# Fitting a Minibinder to a DUF3168 Protein

A proline sits between a leucine and a valine in a loop of our target, a DUF3168 domain-containing protein. That loop, a neighboring helix and several other loops form the site for a 78-residue, two-helix minibinder.

The target sequence, possibly one domain of the full protein: MTATIAQARDEILGTFQTAWLADSVSQLLPVLYSDVSQEPPDAGAWARVTINHTASRQATLSGETGARRYRRFGFVTVQLFTPTGEGLTLGDELTTIAVRAFEGVTTAPGRVIFRNVRPIEVGQGGSWFQTNVLADFEYDEVR

The starting binder: SKVASMAKRLEAYMQNFEFLQSLFANARDAFRASLGDDDEEEDSLAYLQQSAKALKQMFRVILKFMRKLEEAIEEEQQ

The two are predicted to dock like this:
């Protein structure tokens, strides 16, 4: 099975949300998506999820329009914000949840594959400590 | 205020729920488009079920938070 760009975005975001809502800690924390005009919370931990496509290449040597296979590449970023002055335990828990959301996952029906899932510590900025979890993704689109 | 901050957080949850509704609608459409292909139908049904489960869980989170908000409102009314 293959995906369009829009289907891949939906399946990537749905994969994250399923993991986030399955955990008793993270399910209580709001997630902001970059395509929605929404103010960050005033207090408490929260997350933001963004998706960036980076590259594509045609995977078939020939083919008619509608039968050409393109491999699409990108990465998803989960920005995790936790309150400063409360220690790092919650941030580490949320990081673990976000990493495990993508590690070893192939989505259905679009068959988006995730690779190189890794945390990147950003550090303190204002009221928040920030850690990013990045996951590289790839999928095929026939068009 | 505590109530105002909680109301803002509830608004964020409501927007998450709306987003999950859009994912469910897309999953439903994908399932409808898969009818007649047993392999695609099975995958699309599983995706639809996953979407429904996420929606249900988000609804539970919202209800739990609304109870906390009601308690905070009662405290402030003293």
């Amino acid at each position: 099975m293959t995906a369009t760009i829009a289907q891949a975005r939906d399946e990537i975001l749905g994969t994250f949300q399923t993991a986030w809502l399955a955990d008793s800690v993270s399910q209580l924390l709001p997630v902001l998506y970059s395509d929605v005009s929404q103010e960050p919370p005033d207090a408490g931990a929260w997350a933001r999820v963004t998706i960036n496509h980076t590259a594509s290449r045609q995977a078939t040597l020939s083919g008619e329009t509608g039968a050409r296979r393109y491999r699409r590449f990108g990465f998803v970023t989960v920005q995790l914000f936790t309150p400063t002055g409360e220690g790092l335990t919650l941030g580490d828990e949320l990081t673990t949840i976000a990493v495990r959301a993508f590690e070893g996952v192939t989505t259905a029906p679009g068959r988006v594959i995730f690779r190189n899932v890794r945390p990147i510590e950003v550090g303190q900025g204002g009221s928040w400590f920030q850690t990013n979890v990045l996951a590289d993704f790839e999928y095929d689109e026939v068009r | 205020s505590k109530v105002a901050s909680m109301a803002k957080r509830l608004e964020a949850y409501m927007q998450n729920f709306e987003f999950l509704q859009s994912l469910f609608a897309n999953a439903r459409d994908a399932f409808r488009a898969s009818l007649g292909d047993d392999d695609e139908e099975e995958d699309s049904l599983a995706y639809l079920q996953q979407s429904a489960k996420a929606l249900k869980q988000m609804f539970r989170v919202i209800l739990k938070f609304m109870r906390k908000l009601e308690e905070a409102i009662e405290e402030e009314q003293q």

All structures and binding changes here come from computer prediction, with nothing measured at the bench. Each candidate is compared with the parent sequence, the best design up to that point. Mutated residues belong to the binder, and the residues they touch belong to the target.

## 1. What does histidine do in place of Asn16?

Asn16, on the first helix, hydrogen-bonds to the backbone of the target's Val31. Predicted affinity falls sharply with the mutation, and no reliable pose emerges. The bulkier ring may not fit where the small amide meets the backbone.

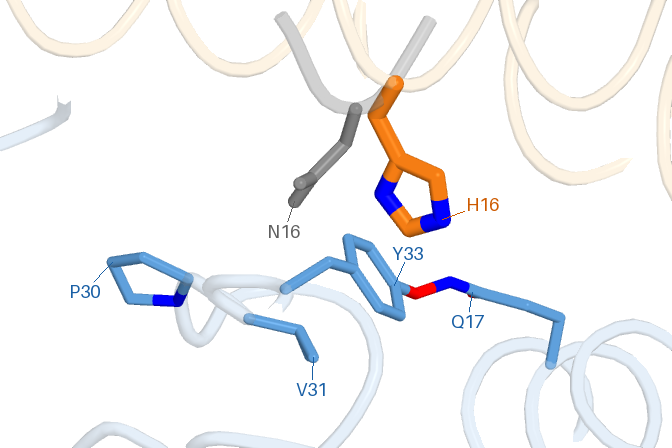
Histidine (orange) in place of Asn16 (gray), with target residues Gln17, Pro30, Val31 and Tyr33 in blue. Throughout, dashed lines are the polar contacts of just the one model drawn; a bond that most other predictions lack is treated as absent in the text.

## 2. How about glutamate in place of Asn26?

Farther along that helix, Asn26 hydrogen-bonds to the target's Asp10. The result is a steep fall in predicted affinity, with no trustworthy placement of the binder. Glutamate probably brings repulsion where asparagine could donate a hydrogen bond.

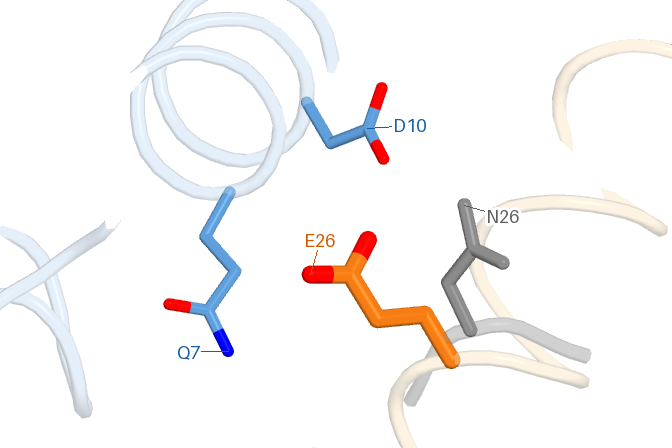
Glutamate in place of Asn26, near target Gln7 and Asp10.

## 3. What follows from valine in place of Met58?

Met58, on the second helix, rests against the target's Leu21. Predicted affinity falls. Valine still reaches Leu21, but the binder's Val61 loses Gln27, so the shorter, branched side chain may support this end of the interface less well.

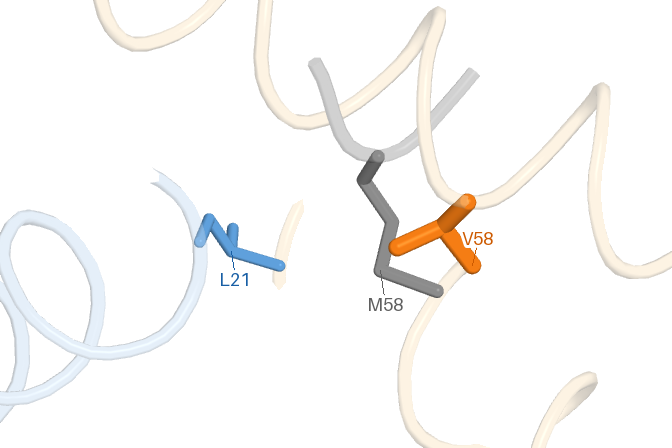
Valine in place of Met58, beside target Leu21.

## 4. What happens with arginine in place of Ala30?

Ala30, on the first helix, has no lasting contact with the target. Predicted affinity rises sharply, and this candidate becomes the parent sequence. Arginine forms a salt bridge with Glu11, hydrogen-bonds to the Thr2 backbone and lies against Gln7 and Pro109. Its length and positive charge seem to suit an acidic patch that alanine cannot reach.

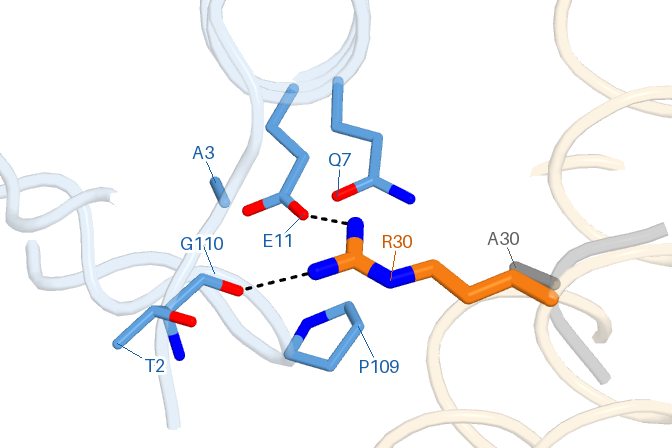
Arginine in place of Ala30, among target Thr2, Gln7, Glu11 and Pro109.

## 5. And arginine in place of Lys64?

Lys64, late in the second helix, also lacks a regular partner. Predicted affinity holds level, so lysine stays. Arginine only grazes the target's Leu28, which offers no complementary charge.

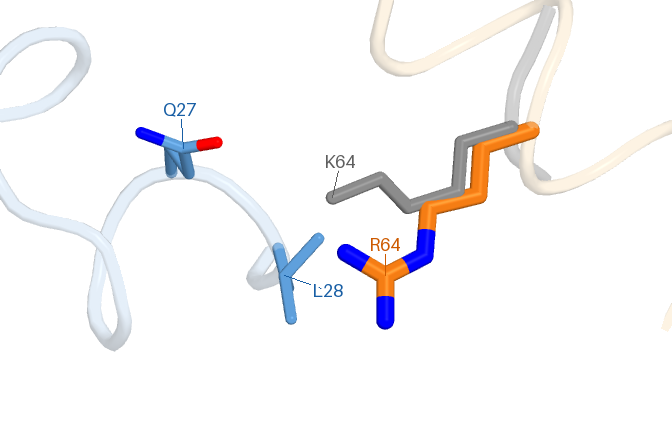
Arginine in place of Lys64, near target Gln27 and Leu28.

## 6. What comes of isoleucine in place of Leu23?

Leu23, on the first helix, leans on the target's Asp10. There is little change in predicted affinity, and the parent sequence stands. Isoleucine keeps that contact, suggesting that either shape serves.

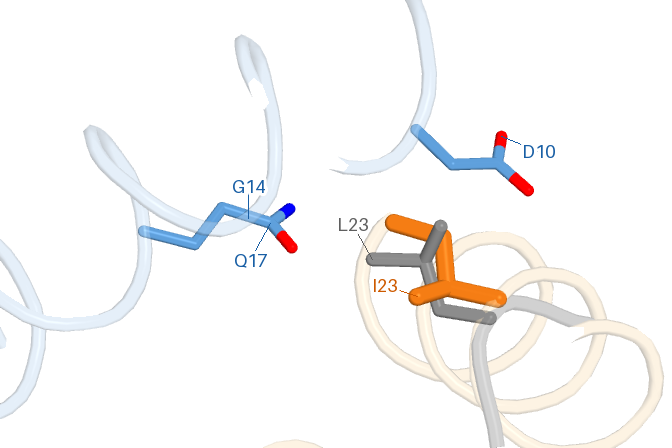
Isoleucine in place of Leu23, near target Asp10, Gly14 and Gln17.

## 7. How does leucine fare in place of Ala54?

Ala54, on the second helix, just brushes the target's Leu21. Predicted affinity rises, and the mutation is carried forward. Leucine settles against Gln17 and Thr18, apparently filling space along the target's helix, although the binder's Leu20 gives up its contact with Gln17.

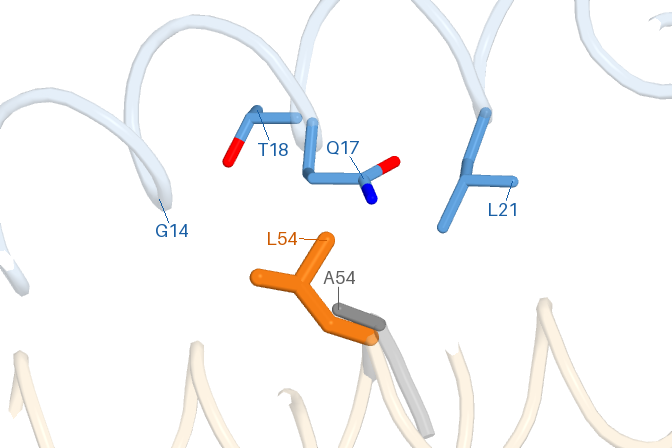
Leucine in place of Ala54, beside target Gln17, Thr18 and Leu21.

## 8. What do mutations at positions 9, 13 and 23 do?

This candidate has lysine in place of Arg9, arginine in place of Tyr13 and methionine in place of Leu23. Arg9 and Tyr13 both hydrogen-bond to the target's Leu28 backbone and touch Pro30, while Leu23 meets Asp10.

Together they make predicted affinity fall. Arg13 keeps the backbone bond and Met23 keeps Asp10, but Lys9 disengages. That loss is a plausible cause, though it is not tested alone.

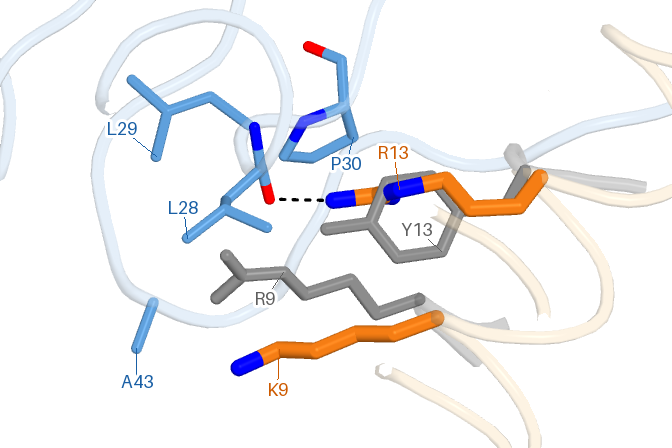
Lysine in place of Arg9 and arginine in place of Tyr13, near target Leu28, Leu29 and Pro30.

## 9. What about serine in place of Tyr47?

Tyr47, on the second helix, lies against the target's Glu11 and Pro109. Predicted affinity falls a long way. Serine only skims Ala108 and Pro109, probably leaving a gap where the broad ring sat.

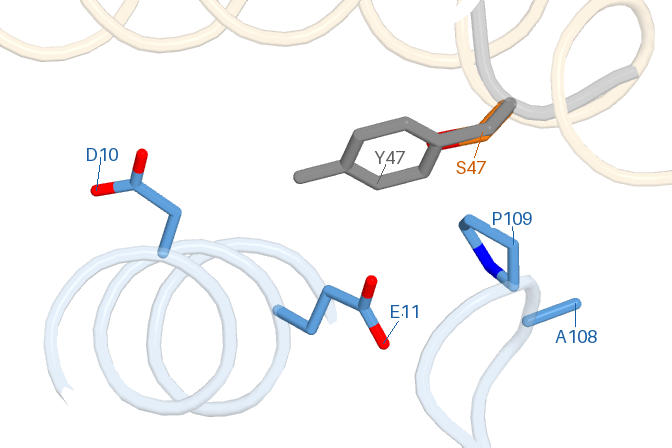
Serine in place of Tyr47, near target Glu11, Ala108 and Pro109.

## 10. What does arginine do in place of Ser5?

Ser5, near the binder's N-terminus, makes light contact with the target's Asp42. Predicted affinity is essentially unchanged, and serine remains. Arginine's contact is just as faint, so a nearby opposite charge does not guarantee a salt bridge.

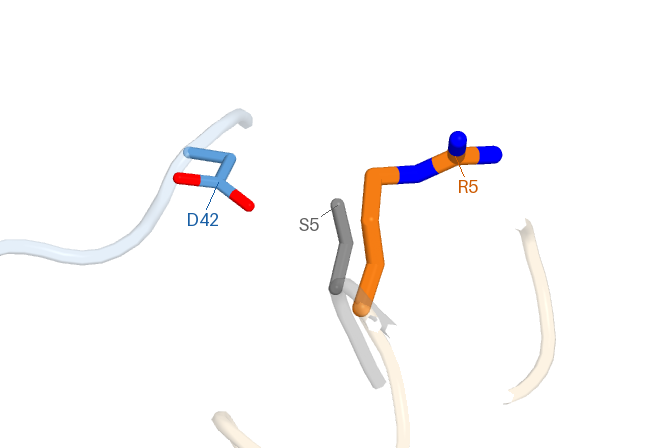
Arginine in place of Ser5, near target Asp42.

## 11. How do mutations at positions 9, 30 and 44 play out?

Here we have methionine in place of Arg9, leucine in place of Arg30 and arginine in place of Ser44. Arg9 holds the target's Leu28 and Pro30, Arg30 pairs with Glu11, and Ser44 grazes Pro109.

Predicted affinity falls steeply, leaving no dependable pose. Neither hydrophobic replacement can supply arginine's polar bonds, which may explain it, but Arg44 could contribute too.

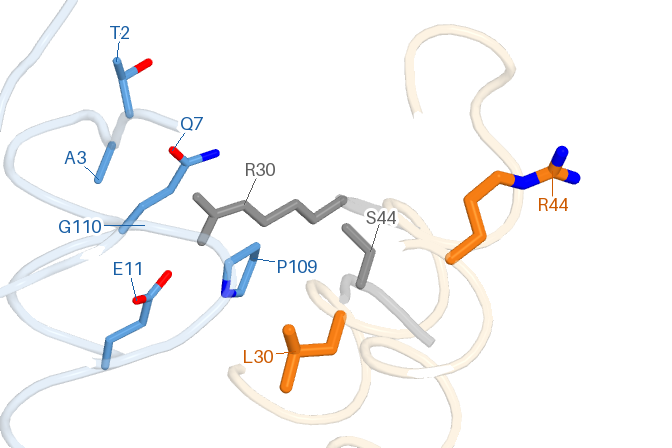
Leucine in place of Arg30 and arginine in place of Ser44, overlaid on the parent's pose near target Gln7, Glu11 and Pro109.

## 12. What about positions 5, 30 and 58?

The mutations are threonine in place of Ser5, asparagine in place of Arg30 and valine in place of Met58. The old residues respectively brush the target's Asp42, pair with Glu11 and rest on Leu21.

A large fall in predicted affinity follows. Thr5 makes no lasting contact, and Asn30 bonds to Gln7 but misses Glu11, Thr2 and Pro109. Val58 was already unfavorable alone, so the blame is probably shared.

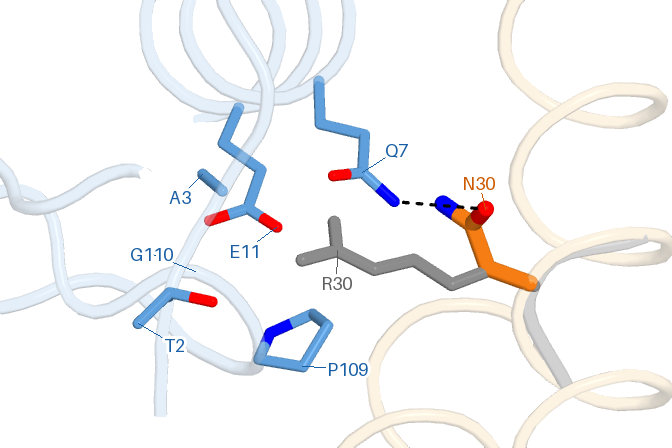
Asparagine in place of Arg30, near target Thr2, Gln7, Glu11 and Pro109.

## 13. And positions 9, 16 and 58?

This candidate carries methionine in place of Arg9, aspartate in place of Asn16 and valine in place of Met58. In the parent sequence, Arg9 bonds to the target's Leu28 backbone, Asn16 sits loosely by Gln17, Val31 and Tyr33, and Met58 meets Leu21.

Predicted affinity falls heavily. Met9 touches Pro30 without the backbone bond, Asp16 adds charge but no new contact, and Val58 scarcely reaches Leu21. Any of these may contribute.

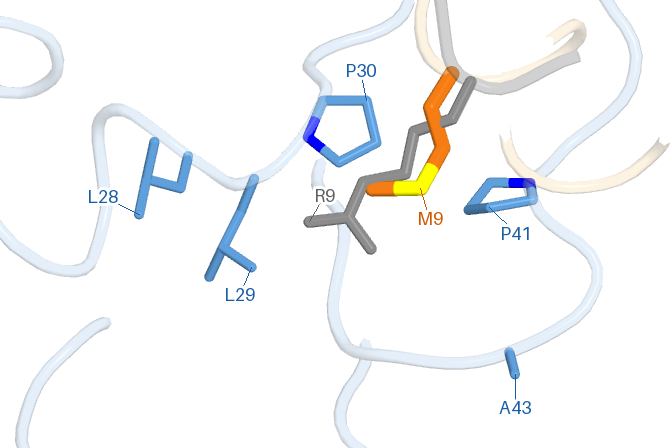
Methionine in place of Arg9, near target Leu28, Leu29 and Pro30.

## 14. What happens at positions 12, 19 and 23?

The first helix gets isoleucine in place of Ala12, methionine in place of Phe19 and isoleucine in place of Leu23. Ala12 skims the target's Pro30, Leu32 and Gln38, Phe19 contacts Leu13 and Tyr33, and Leu23 meets Asp10.

Predicted affinity rises, and all three mutations join the parent sequence. Ile12 nestles against Pro30, Leu32 and Pro41, Met19 touches Gln17 and Tyr33, and Ile23 keeps Asp10. Filling the hydrophobic patch with Ile12 is an appealing explanation, but its share is not isolated.

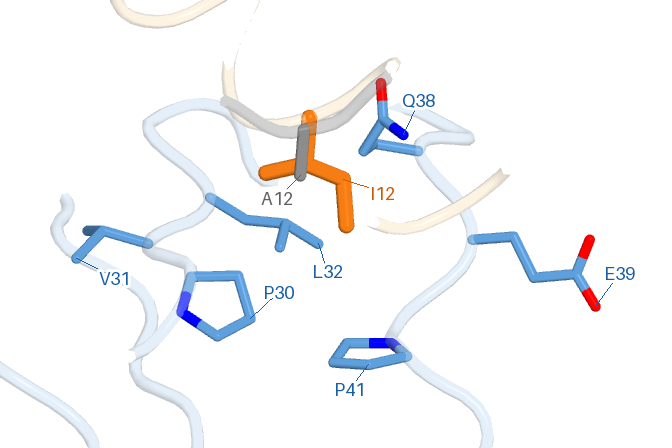
Isoleucine in place of Ala12, among target Pro30, Leu32 and Pro41.

## 15. What if positions 12, 19 and 30 revert?

We now have alanine in place of Ile12, phenylalanine in place of Met19 and alanine in place of Arg30. Ile12 covers the target's Pro30 patch, Met19 meets Gln17 and Tyr33, and Arg30 pairs with Glu11.

The fall in predicted affinity is large. Ala12 makes only glancing contact, Phe19 retains just Tyr33, and Ala30 loses touch. Given candidate 4, the missing arginine likely accounts for a good part of it.

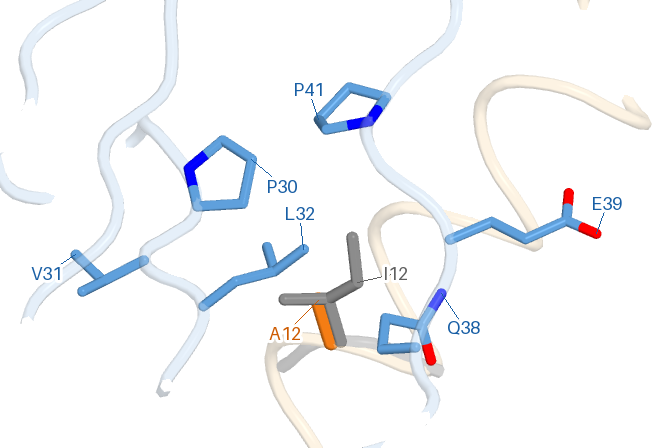
Alanine in place of Ile12, near target Pro30, Leu32 and Gln38.

## 16. What comes of changing positions 8, 30 and 50?

This candidate puts asparagine in place of Lys8, asparagine in place of Arg30 and tyrosine in place of Gln50. Lys8 forms salt bridges with the target's Glu39 and Asp42, Arg30 pairs with Glu11, and Gln50 hydrogen-bonds to Thr18.

Predicted affinity falls. Asn8 bonds to Gln38 and the nearby backbone, Asn30 merely brushes Gln7, and Tyr50 keeps Thr18 while adding a bond to the Gly14 backbone. The new hydrogen bonds apparently do not make up for the lost salt bridges.

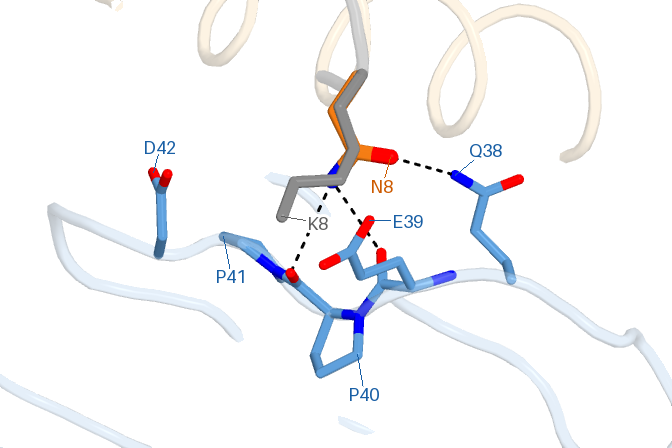
Asparagine in place of Lys8, near target Gln38, Glu39, Pro40 and Asp42.

## 17. How does phenylalanine do in place of Tyr47?

Tyr47 still rests on the target's Glu11 and Pro109. Predicted affinity holds steady, and tyrosine is kept. Phenylalanine preserves those contacts and also touches Asp10. Taken with the serine result, this suggests that the ring matters more than the hydroxyl.

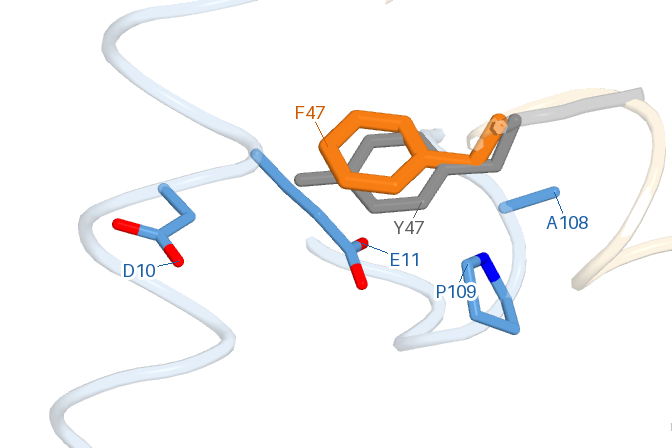
Phenylalanine in place of Tyr47, beside target Asp10, Glu11 and Pro109.

## 18. What does tyrosine do in place of Glu40?

The binder's Glu40, early in the second helix, touches the target's Met1. Predicted affinity hardly moves, so the mutation is not adopted. Tyrosine rests on Pro109 instead, seemingly an even trade.

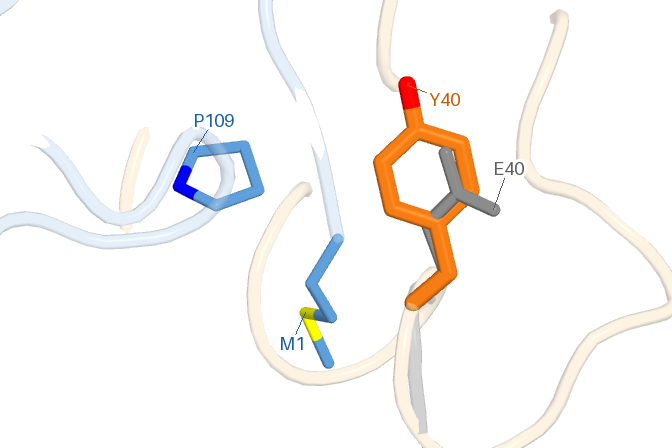
Tyrosine in place of Glu40, near target Met1 and Pro109.

## What this target wants

Candidate 14 is the best design overall, with a confidently modelled interface and far higher predicted affinity than the start. It carries Ile12, Met19, Ile23, Arg30 and Leu54.

Its sequence: SKVASMAKRLEIYMQNFEMLQSIFANARDRFRASLGDDDEEEDSLAYLQQSAKLLKQMFRVILKFMRKLEEAIEEEQQ

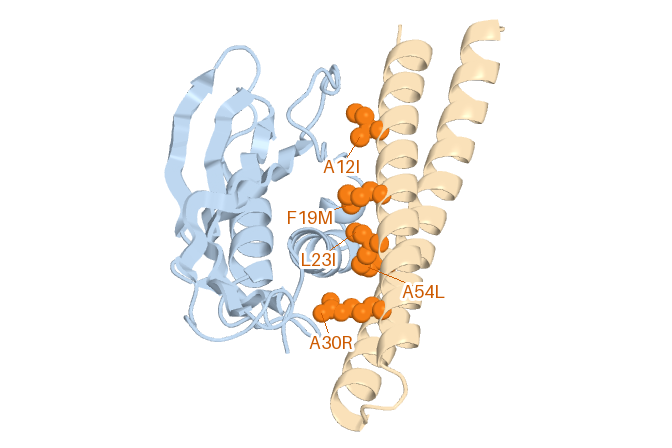
The final complex, with the target in pale blue, the binder in pale orange and side chains that differ from the start as orange spheres.

The predictions most clearly favor a long, positive side chain at binder position 30, reaching the target's Glu11, and an aromatic ring at 47, against Glu11 and Pro109. Along the target's helix, they prefer leucine to alanine at binder position 54 and methionine to valine at 58. The binder's Asn16 and Asn26 supply small amides for hydrogen bonds to the target's Val31 backbone and Asp10.

Evidence from combined mutations is less certain, but it supports the binder's Ile12 on the Pro30 patch, Met19 by Tyr33, Arg9 at the Leu28 backbone and Lys8 beside Glu39 and Asp42. Binder positions 5, 23, 40 and 64 tolerate the single mutations tried.

The predictions argue against histidine at binder position 16, a negative charge at 26, a small side chain at 47 and giving up the arginine at 30.